The site on this PDZ domain-containing protein from Flavobacteriales poses a mixed chemical problem: methionines and aromatic rings lie among charged side chains and exposed backbone, and a binder has to cover the greasy parts while paying for any polar group it takes out of water.

Target sequence: MNNELPQFKVTLGIMPNYADTKDGMLIDGVSENRPAALAGIRAGDVLTRIGSCEVTEIYSYMNCLSKVNPGDELPITVLRDGEELTVNVKF

The starting design, a 65-residue minibinder with three helices: SPRLYLIVMTLIVEYLSQNPHLLGKRQREIDLVIDDIKKRFPNSPVAREILRWFERELRKIEAAQ

In silico complex, binder last:
């Protein structure tokens, strides 16, 4: 086992794009039946906020995610087609 | 720091474990992140270990299909 792996209490079920194109974290894909997909988040969305935590790129995404506990229900904000969309996500 | 790539690659492995049929379709994204860590950290033993781990995980996903 690789003991250097990041520890996640929860995950959204997304594939990130780590290139900065949209002042947030671009989502390249979502896994079926995981928190992001169940909340209506889609590939092409740019993740900008998890609860009160601002997401500007993958490091801030990981920092925001580290504050979330299993069973938390939080608003998540994405940009989609130039518009902000806030969805309620249950982890 | 090579830690960025460990984070990115961990998230990629998680996604592809959940969607193993997409491994081939995502090969370009996989190749780009591999090439990027090699270019930015050509002489880092830590980066080499991360790459070895990543390639091993991808082979596991491929074999599970």
């Amino acid at each position: 086992m690789n003991n250097e792996l990041p520890q996640f209490k929860v995950t959204l079920g997304i594939m990130p794009n780590y290139a900065d194109t949209k002042d947030g974290m671009l989502i390249d894909g979502v896994s079926e039946n995981r928190p992001a997909a169940l909340a209506g988040i889609r590939a092409g969305d740019v993740l900008t906020r998890i609860g009160s935590c601002e997401v500007t790129e993958i490091y801030s995404y990981m920092n925001c995610l580290s504050k979330v506990n299993p069973g938390d229900e939080l608003p998540i904000t994405v940009l989609r087609d130039g518009e902000e969309l806030t969805v309620n996500v249950k982890f | 720091s090579p830690r960025l790539y460990l984070i990115v690659m961990t998230l990629i492995v998680e996604y592809l474990s959940q969607n193993p049929h997409l491994l081939g379709k995502r090969q370009r994204e996989i190749d780009l992140v591999i090439d990027d860590i090699k270019k930015r950290f050509p002489n880092s033993p830590v980066a080499r270990e991360i790459l070895r781990w990543f390639e091993r995980e991808l082979r596991k996903i491929e074999a599970a299909q």

All structures and outcomes here are computed predictions, untested by experiment. The binder's first helix makes most of the contacts, the second passes target Met15, Tyr18 and Asp28, and the third meets the target's N-terminal stretch. Each round edits the running best, initially the starting design.

Round 1 tries S1G+V33I+E49S. Binder Ser1 grazes target Tyr59, Val33 rests on target Tyr18, and Glu49 sits near the like-charged target Glu4. The modelled interaction gets weaker, and the edits are dropped. The variant cannot be placed reliably, so no contacts show which edit is responsible.

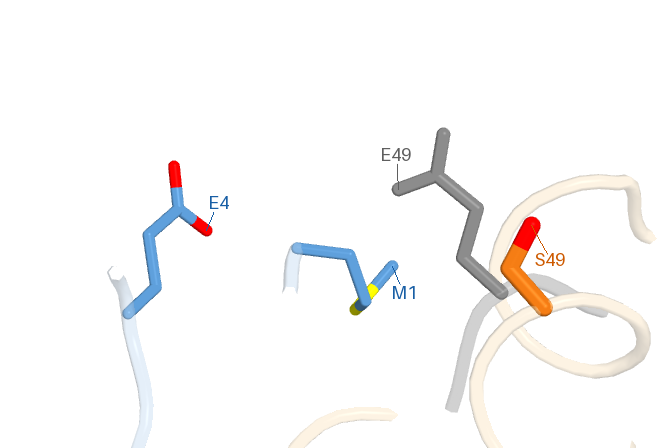
E49S beside target Met1 and Glu4, with the old side chain gray, the new one orange and target residues blue. These views use one predicted model apiece and draw its polar contacts as dashes; some don't hold up in repeat predictions, and the text doesn't count them.

Round 2 makes Y15K+E29R. Binder Tyr15 covers target Ile14, Met15, Gly29 and Val30, while the second helix's Glu29 touches target Met15 near Asp28. This is a far poorer predicted binder, with no dependable pose. Trading a broad ring for a charge on a nonpolar patch is a plausible cause, though neither edit is isolated.

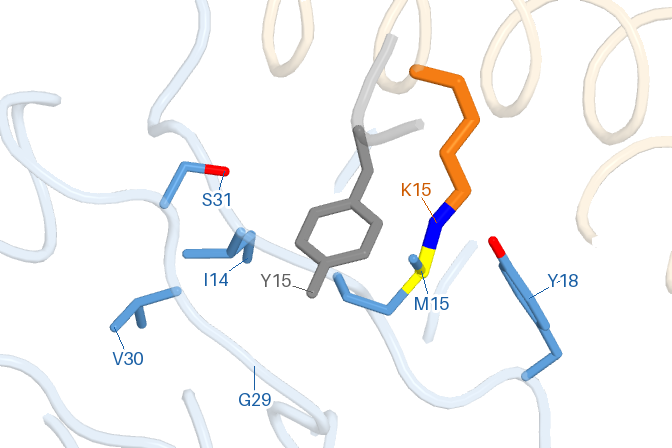
Y15K among target Ile14, Met15, Gly29 and Val30.

Round 3 is I12F, at a first-helix isoleucine lying against target Met15. The design comes out far behind in the prediction. Its placement is uncertain, leaving the loss unexplained.

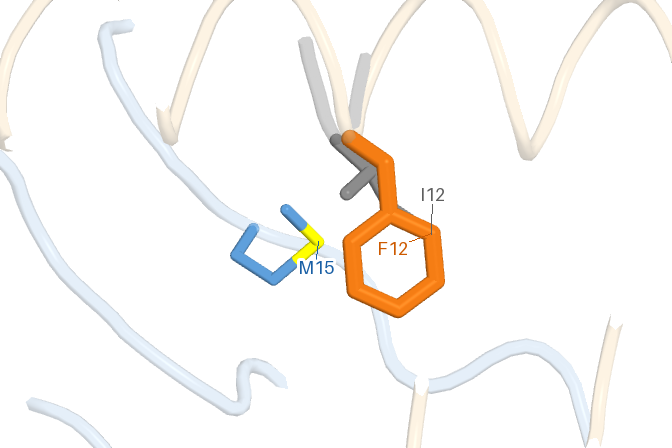
I12F next to target Met15.

Round 4 combines I12Y+Q18E. Binder Ile12 touches target Met15, and binder Gln18 hydrogen-bonds to target Ser31 and leans on Arg34. The modelled interaction gets stronger, making this the running best. The new tyrosine spans target Met15 and Pro16, while the glutamate keeps the Ser31 bond and adds a salt bridge to Arg34. Either broader packing or charge pairing could contribute.

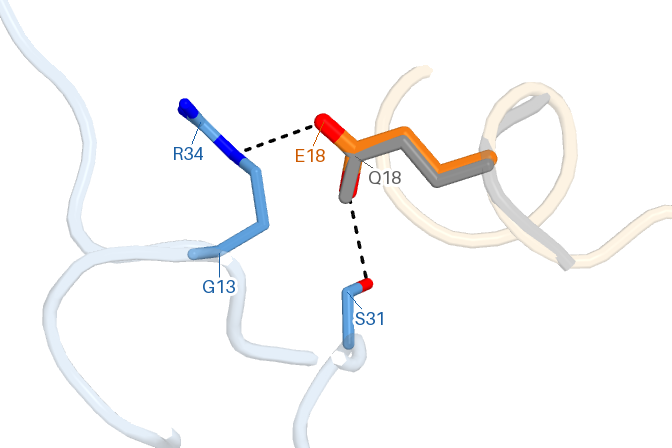
Q18E with target Gly13, Ser31 and Arg34.

Round 5 applies E18Q to that same glutamate, the partner of target Ser31 and Arg34. The variant is predicted to bind far more weakly, and no trustworthy pose emerges. Since glutamine is similar in size but neutral, the salt bridge seems important in this arrangement; binder Tyr12 alone does not sustain the gain.

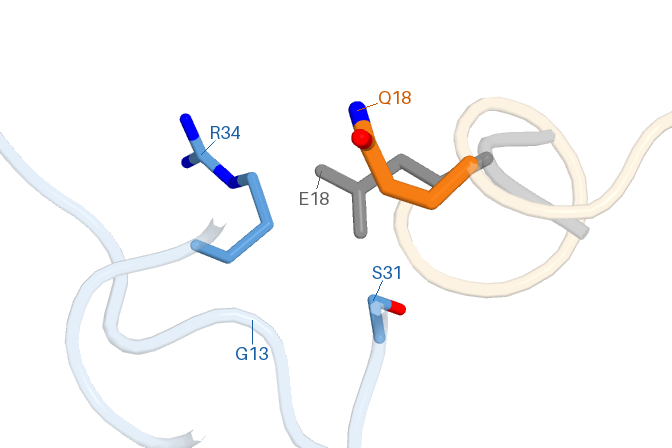
E18Q with target Gly13, Ser31 and Arg34.

Round 6 introduces L11E midway along the first helix, where leucine nestles against target Phe8, Pro16 and Ile58. It comes out ahead in the prediction and is carried forward. Binder Glu11 hydrogen-bonds to the backbone of target Leu12 and Gly13 and to Tyr61, and also contacts target Thr11 and Ile14. PDZ domains typically cradle a peptide's terminal carboxylate in a loop of backbone amides, which this glutamate probably exploits. The binder also shifts: its Leu4 leaves target Tyr59 for Met62, and its Ile7 reaches target Leu65.

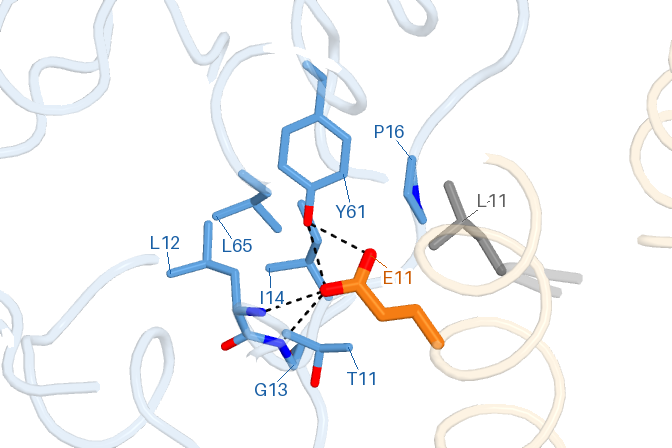
L11E amid target Thr11, Leu12, Gly13, Ile14 and Tyr61.

Round 7 tests I7K+E11I+E29R. Binder Ile7 lies against target Phe8, Tyr61, Met62 and Leu65, binder Glu11 holds the backbone loop, and binder Glu29 sits near target Asp28. The result is a poorer predicted binder and is set aside. The pose moves, and the new isoleucine touches target Phe8, Pro16 and Met62 without hydrogen bonds. That loss, or lysine's charge on a greasy surface, may outweigh the arginine's new salt bridge to Asp28.

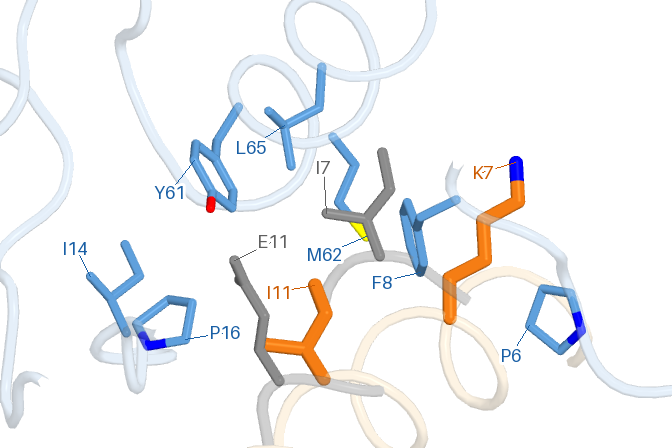
E11I and I7K near target Phe8, Pro16, Tyr61 and Met62.

Round 8 makes E18Q on the present running best, where the glutamate touches target Ser31 and bonds to the backbone of target Glu32. The design is predicted to bind more tightly and becomes the running best. Glutamine keeps both contacts and adds packing against Glu32, while binder Glu49 and Ile50 reach target Leu5. Unlike in round 5, there is no salt bridge here to lose, and a neutral amide probably suits the acidic neighbour better.

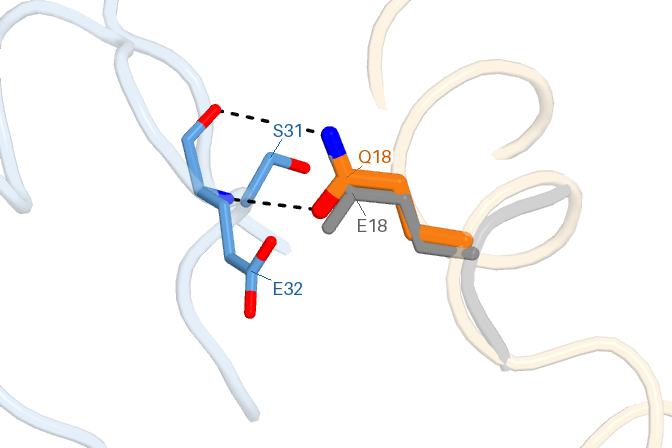
E18Q beside target Ser31 and Glu32.

Round 9 tries R40N, at a second-helix arginine resting on target Tyr59. Predicted binding is about the same, so the running best stands. Asparagine scarcely reaches the ring, suggesting that this contact contributes little.

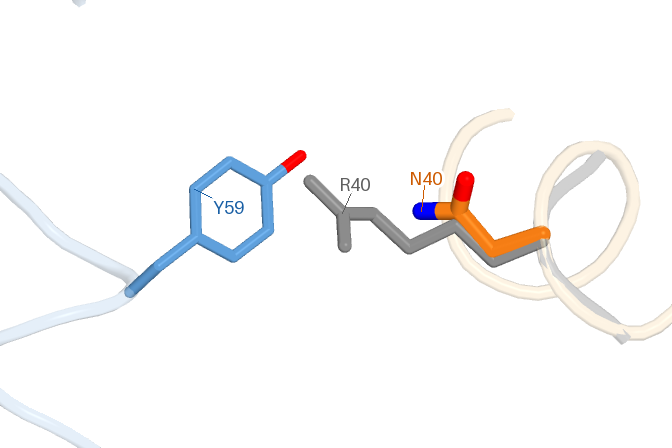
R40N next to target Tyr59.

Round 10 is E11R, replacing the glutamate bonded to target Leu12, Gly13 and Tyr61. The modelled interaction gets much weaker. No reliable pose results, but a long, positive hydrogen-bond donor is presumably a bad match for a loop that offers donors itself.

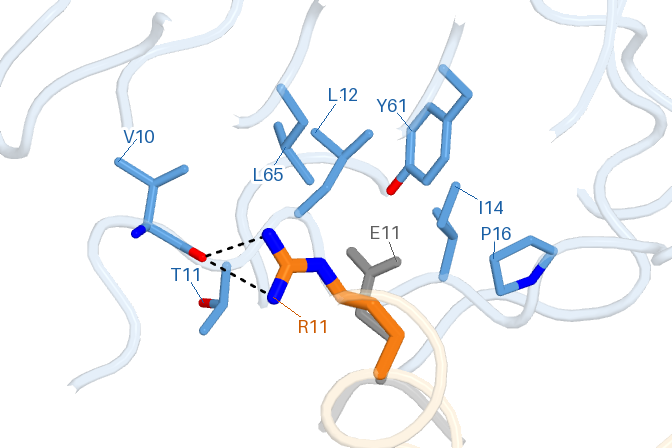
E11R amid target Thr11, Leu12, Ile14 and Tyr61.

Round 11 pairs E14P+Y15F. Binder Glu14 now forms a salt bridge with target Arg34, and binder Tyr15 covers target Met15, Gly29 and Val30. The pair falls far behind in the prediction. Phenylalanine keeps the ring's packing, whereas proline merely touches Arg34. Proline is the likelier culprit, since it removes the charge pair and tends to disrupt helices.

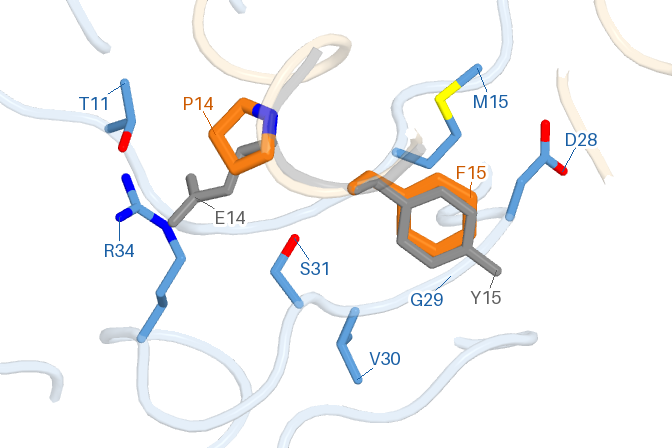
Y15F and E14P with target Met15, Val30, Ser31 and Arg34.

Round 12 makes Y12M, where the binder's ring lies over target Met15 and Pro16. The prediction hardly moves, and tyrosine stays. Methionine touches the same two residues, so coverage may matter more than aromaticity.

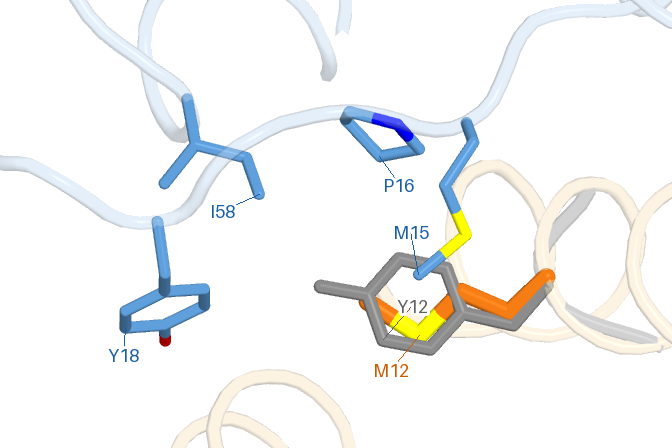
Y12M near target Met15, Pro16, Tyr18 and Ile58.

Round 13 brings R3L+E11M+I50Y. Binder Arg3 skims target Pro6 and Phe8, binder Glu11 occupies the backbone loop, and binder Ile50 touches target Leu5. Much weaker binding is predicted. The binder shifts, with methionine against target Pro16, Ile58, Tyr61 and Met62, and the other new side chains making little contact. Nonpolar packing apparently cannot replace the carboxylate's hydrogen bonds, although the accompanying edits may share the blame.

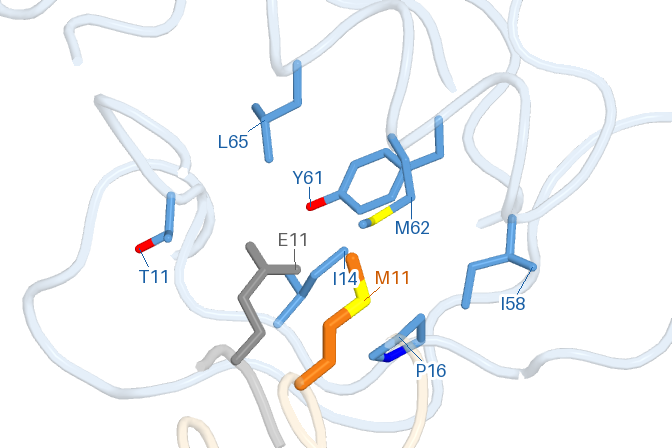
E11M among target Pro16, Ile58, Tyr61 and Met62.

Round 14 tests R56L, at a third-helix arginine that only brushes target Glu4. The two designs come out level in the prediction, and the edit is not kept. Leucine finds no lasting partner, consistent with a peripheral position.

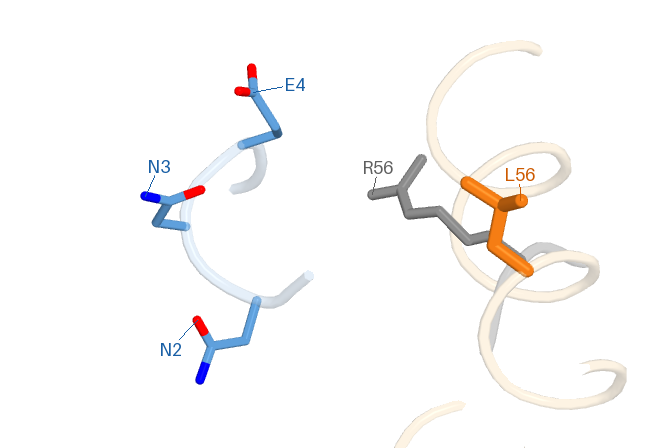
R56L near target Asn2, Asn3 and Glu4.

Round 15 combines Y5F+R26Q+E29N. Binder Tyr5 touches target Met62; binder Arg26 lies on target Met15 and holds Asp28 through a salt bridge and a backbone hydrogen bond; binder Glu29 sits near that same aspartate. This is a better predicted binder, and all three edits are kept. Phenylalanine retains Met62, glutamine retains only Met15, and asparagine hydrogen-bonds to target Asp28 and the backbone of target Tyr18. Turning repulsion into hydrogen bonding may more than repay the lost salt bridge, but no edit is tested alone.

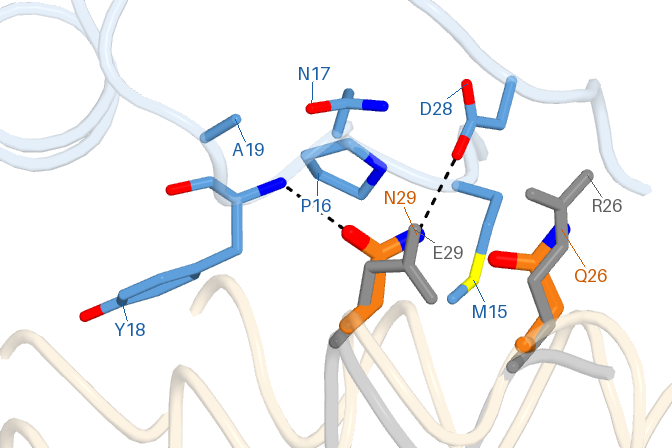
E29N and R26Q with target Met15, Tyr18 and Asp28.

Round 16 tries R3F+Y15F. Binder Arg3 grazes target Leu5 and Phe8, and binder Tyr15 still covers target Met15, Gly29 and Val30. The modelled interaction is essentially unchanged, as is the running best. Binder Phe3 settles on target Pro6 and Phe8, and binder Phe15 preserves the ring's contacts. The hydroxyl looks dispensable, which supports suspecting proline in round 11.

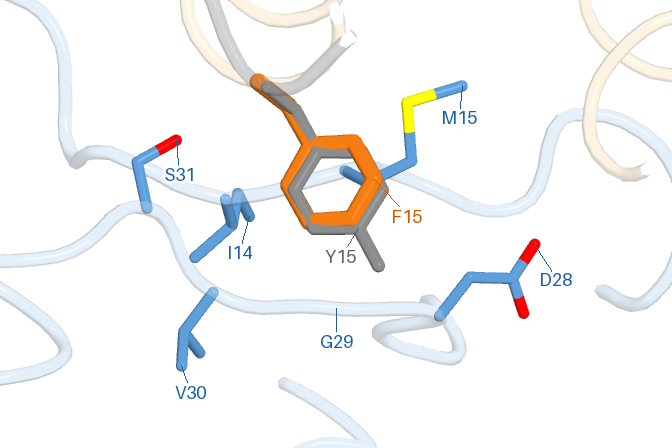
Y15F among target Met15, Gly29 and Val30.

Round 17 makes L4N+E11H. Binder Leu4 rests on target Met62, and binder Glu11 bonds to target Leu12, Gly13 and Tyr61. The variant is predicted to bind more weakly and is dropped. Asparagine still touches Met62, and histidine bonds to Leu12 and Tyr61 but misses Gly13. Histidine may be only a partial substitute for a carboxylate, though losing leucine's greasy surface could also cost something.

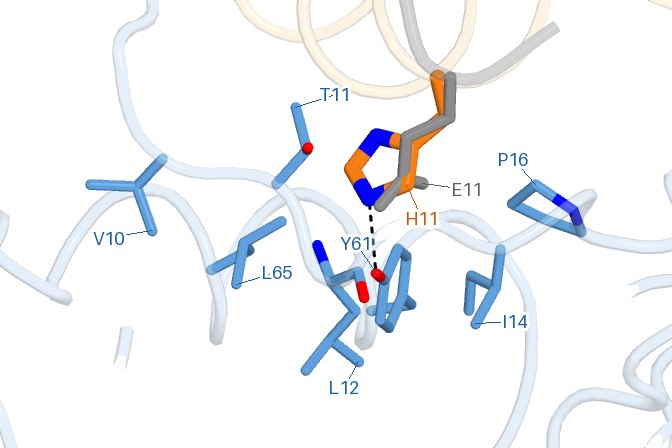
E11H amid target Thr11, Leu12, Ile14, Pro16 and Tyr61.

The overall best is the round 15 design, a far better predicted binder than the start, with a confidently modelled interface. It carries Y5F+L11E+I12Y+R26Q+E29N, position 18 having returned to glutamine.

Final sequence: SPRLFLIVMTEYVEYLSQNPHLLGKQQRNIDLVIDDIKKRFPNSPVAREILRWFERELRKIEAAQ

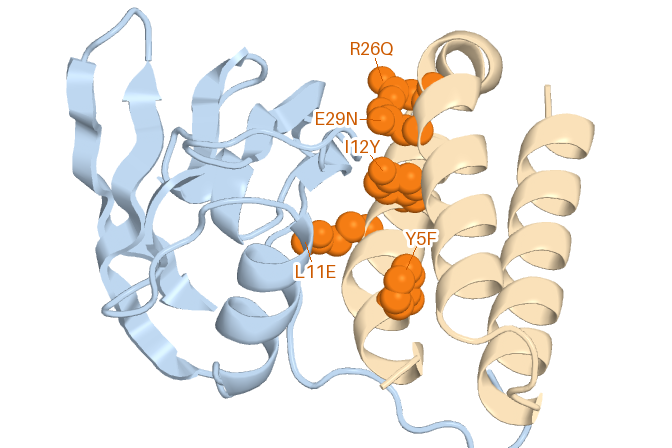
The final complex, with the target pale blue, the binder pale orange and side chains that differ from the start as orange spheres.

The predictions favor, most clearly, glutamate at binder position 11, bonded to target Tyr61 and the Leu12 and Gly13 backbone. Around it, nonpolar side chains at binder positions 4, 5, 7 and 8 cover target Met62 and its neighbours. Binder position 15 suits an aromatic ring over target Met15, Gly29 and Val30, and position 12 accepts tyrosine or methionine, although phenylalanine fares badly in the starting design. At the polar rim, the favored set is binder Glu14 against target Arg34, with neutral amides at binder positions 18 and 29 beside target Glu32 and Asp28; glutamate at 18 is preferred only while it reaches Arg34. Binder positions 3, 40 and 56 seem to offer little. The changes to avoid are replacing the carboxylate at 11, which loses in every variant tried, and, less certainly because they come with other edits, lysine at 7 or 15 and proline in the middle of the first helix.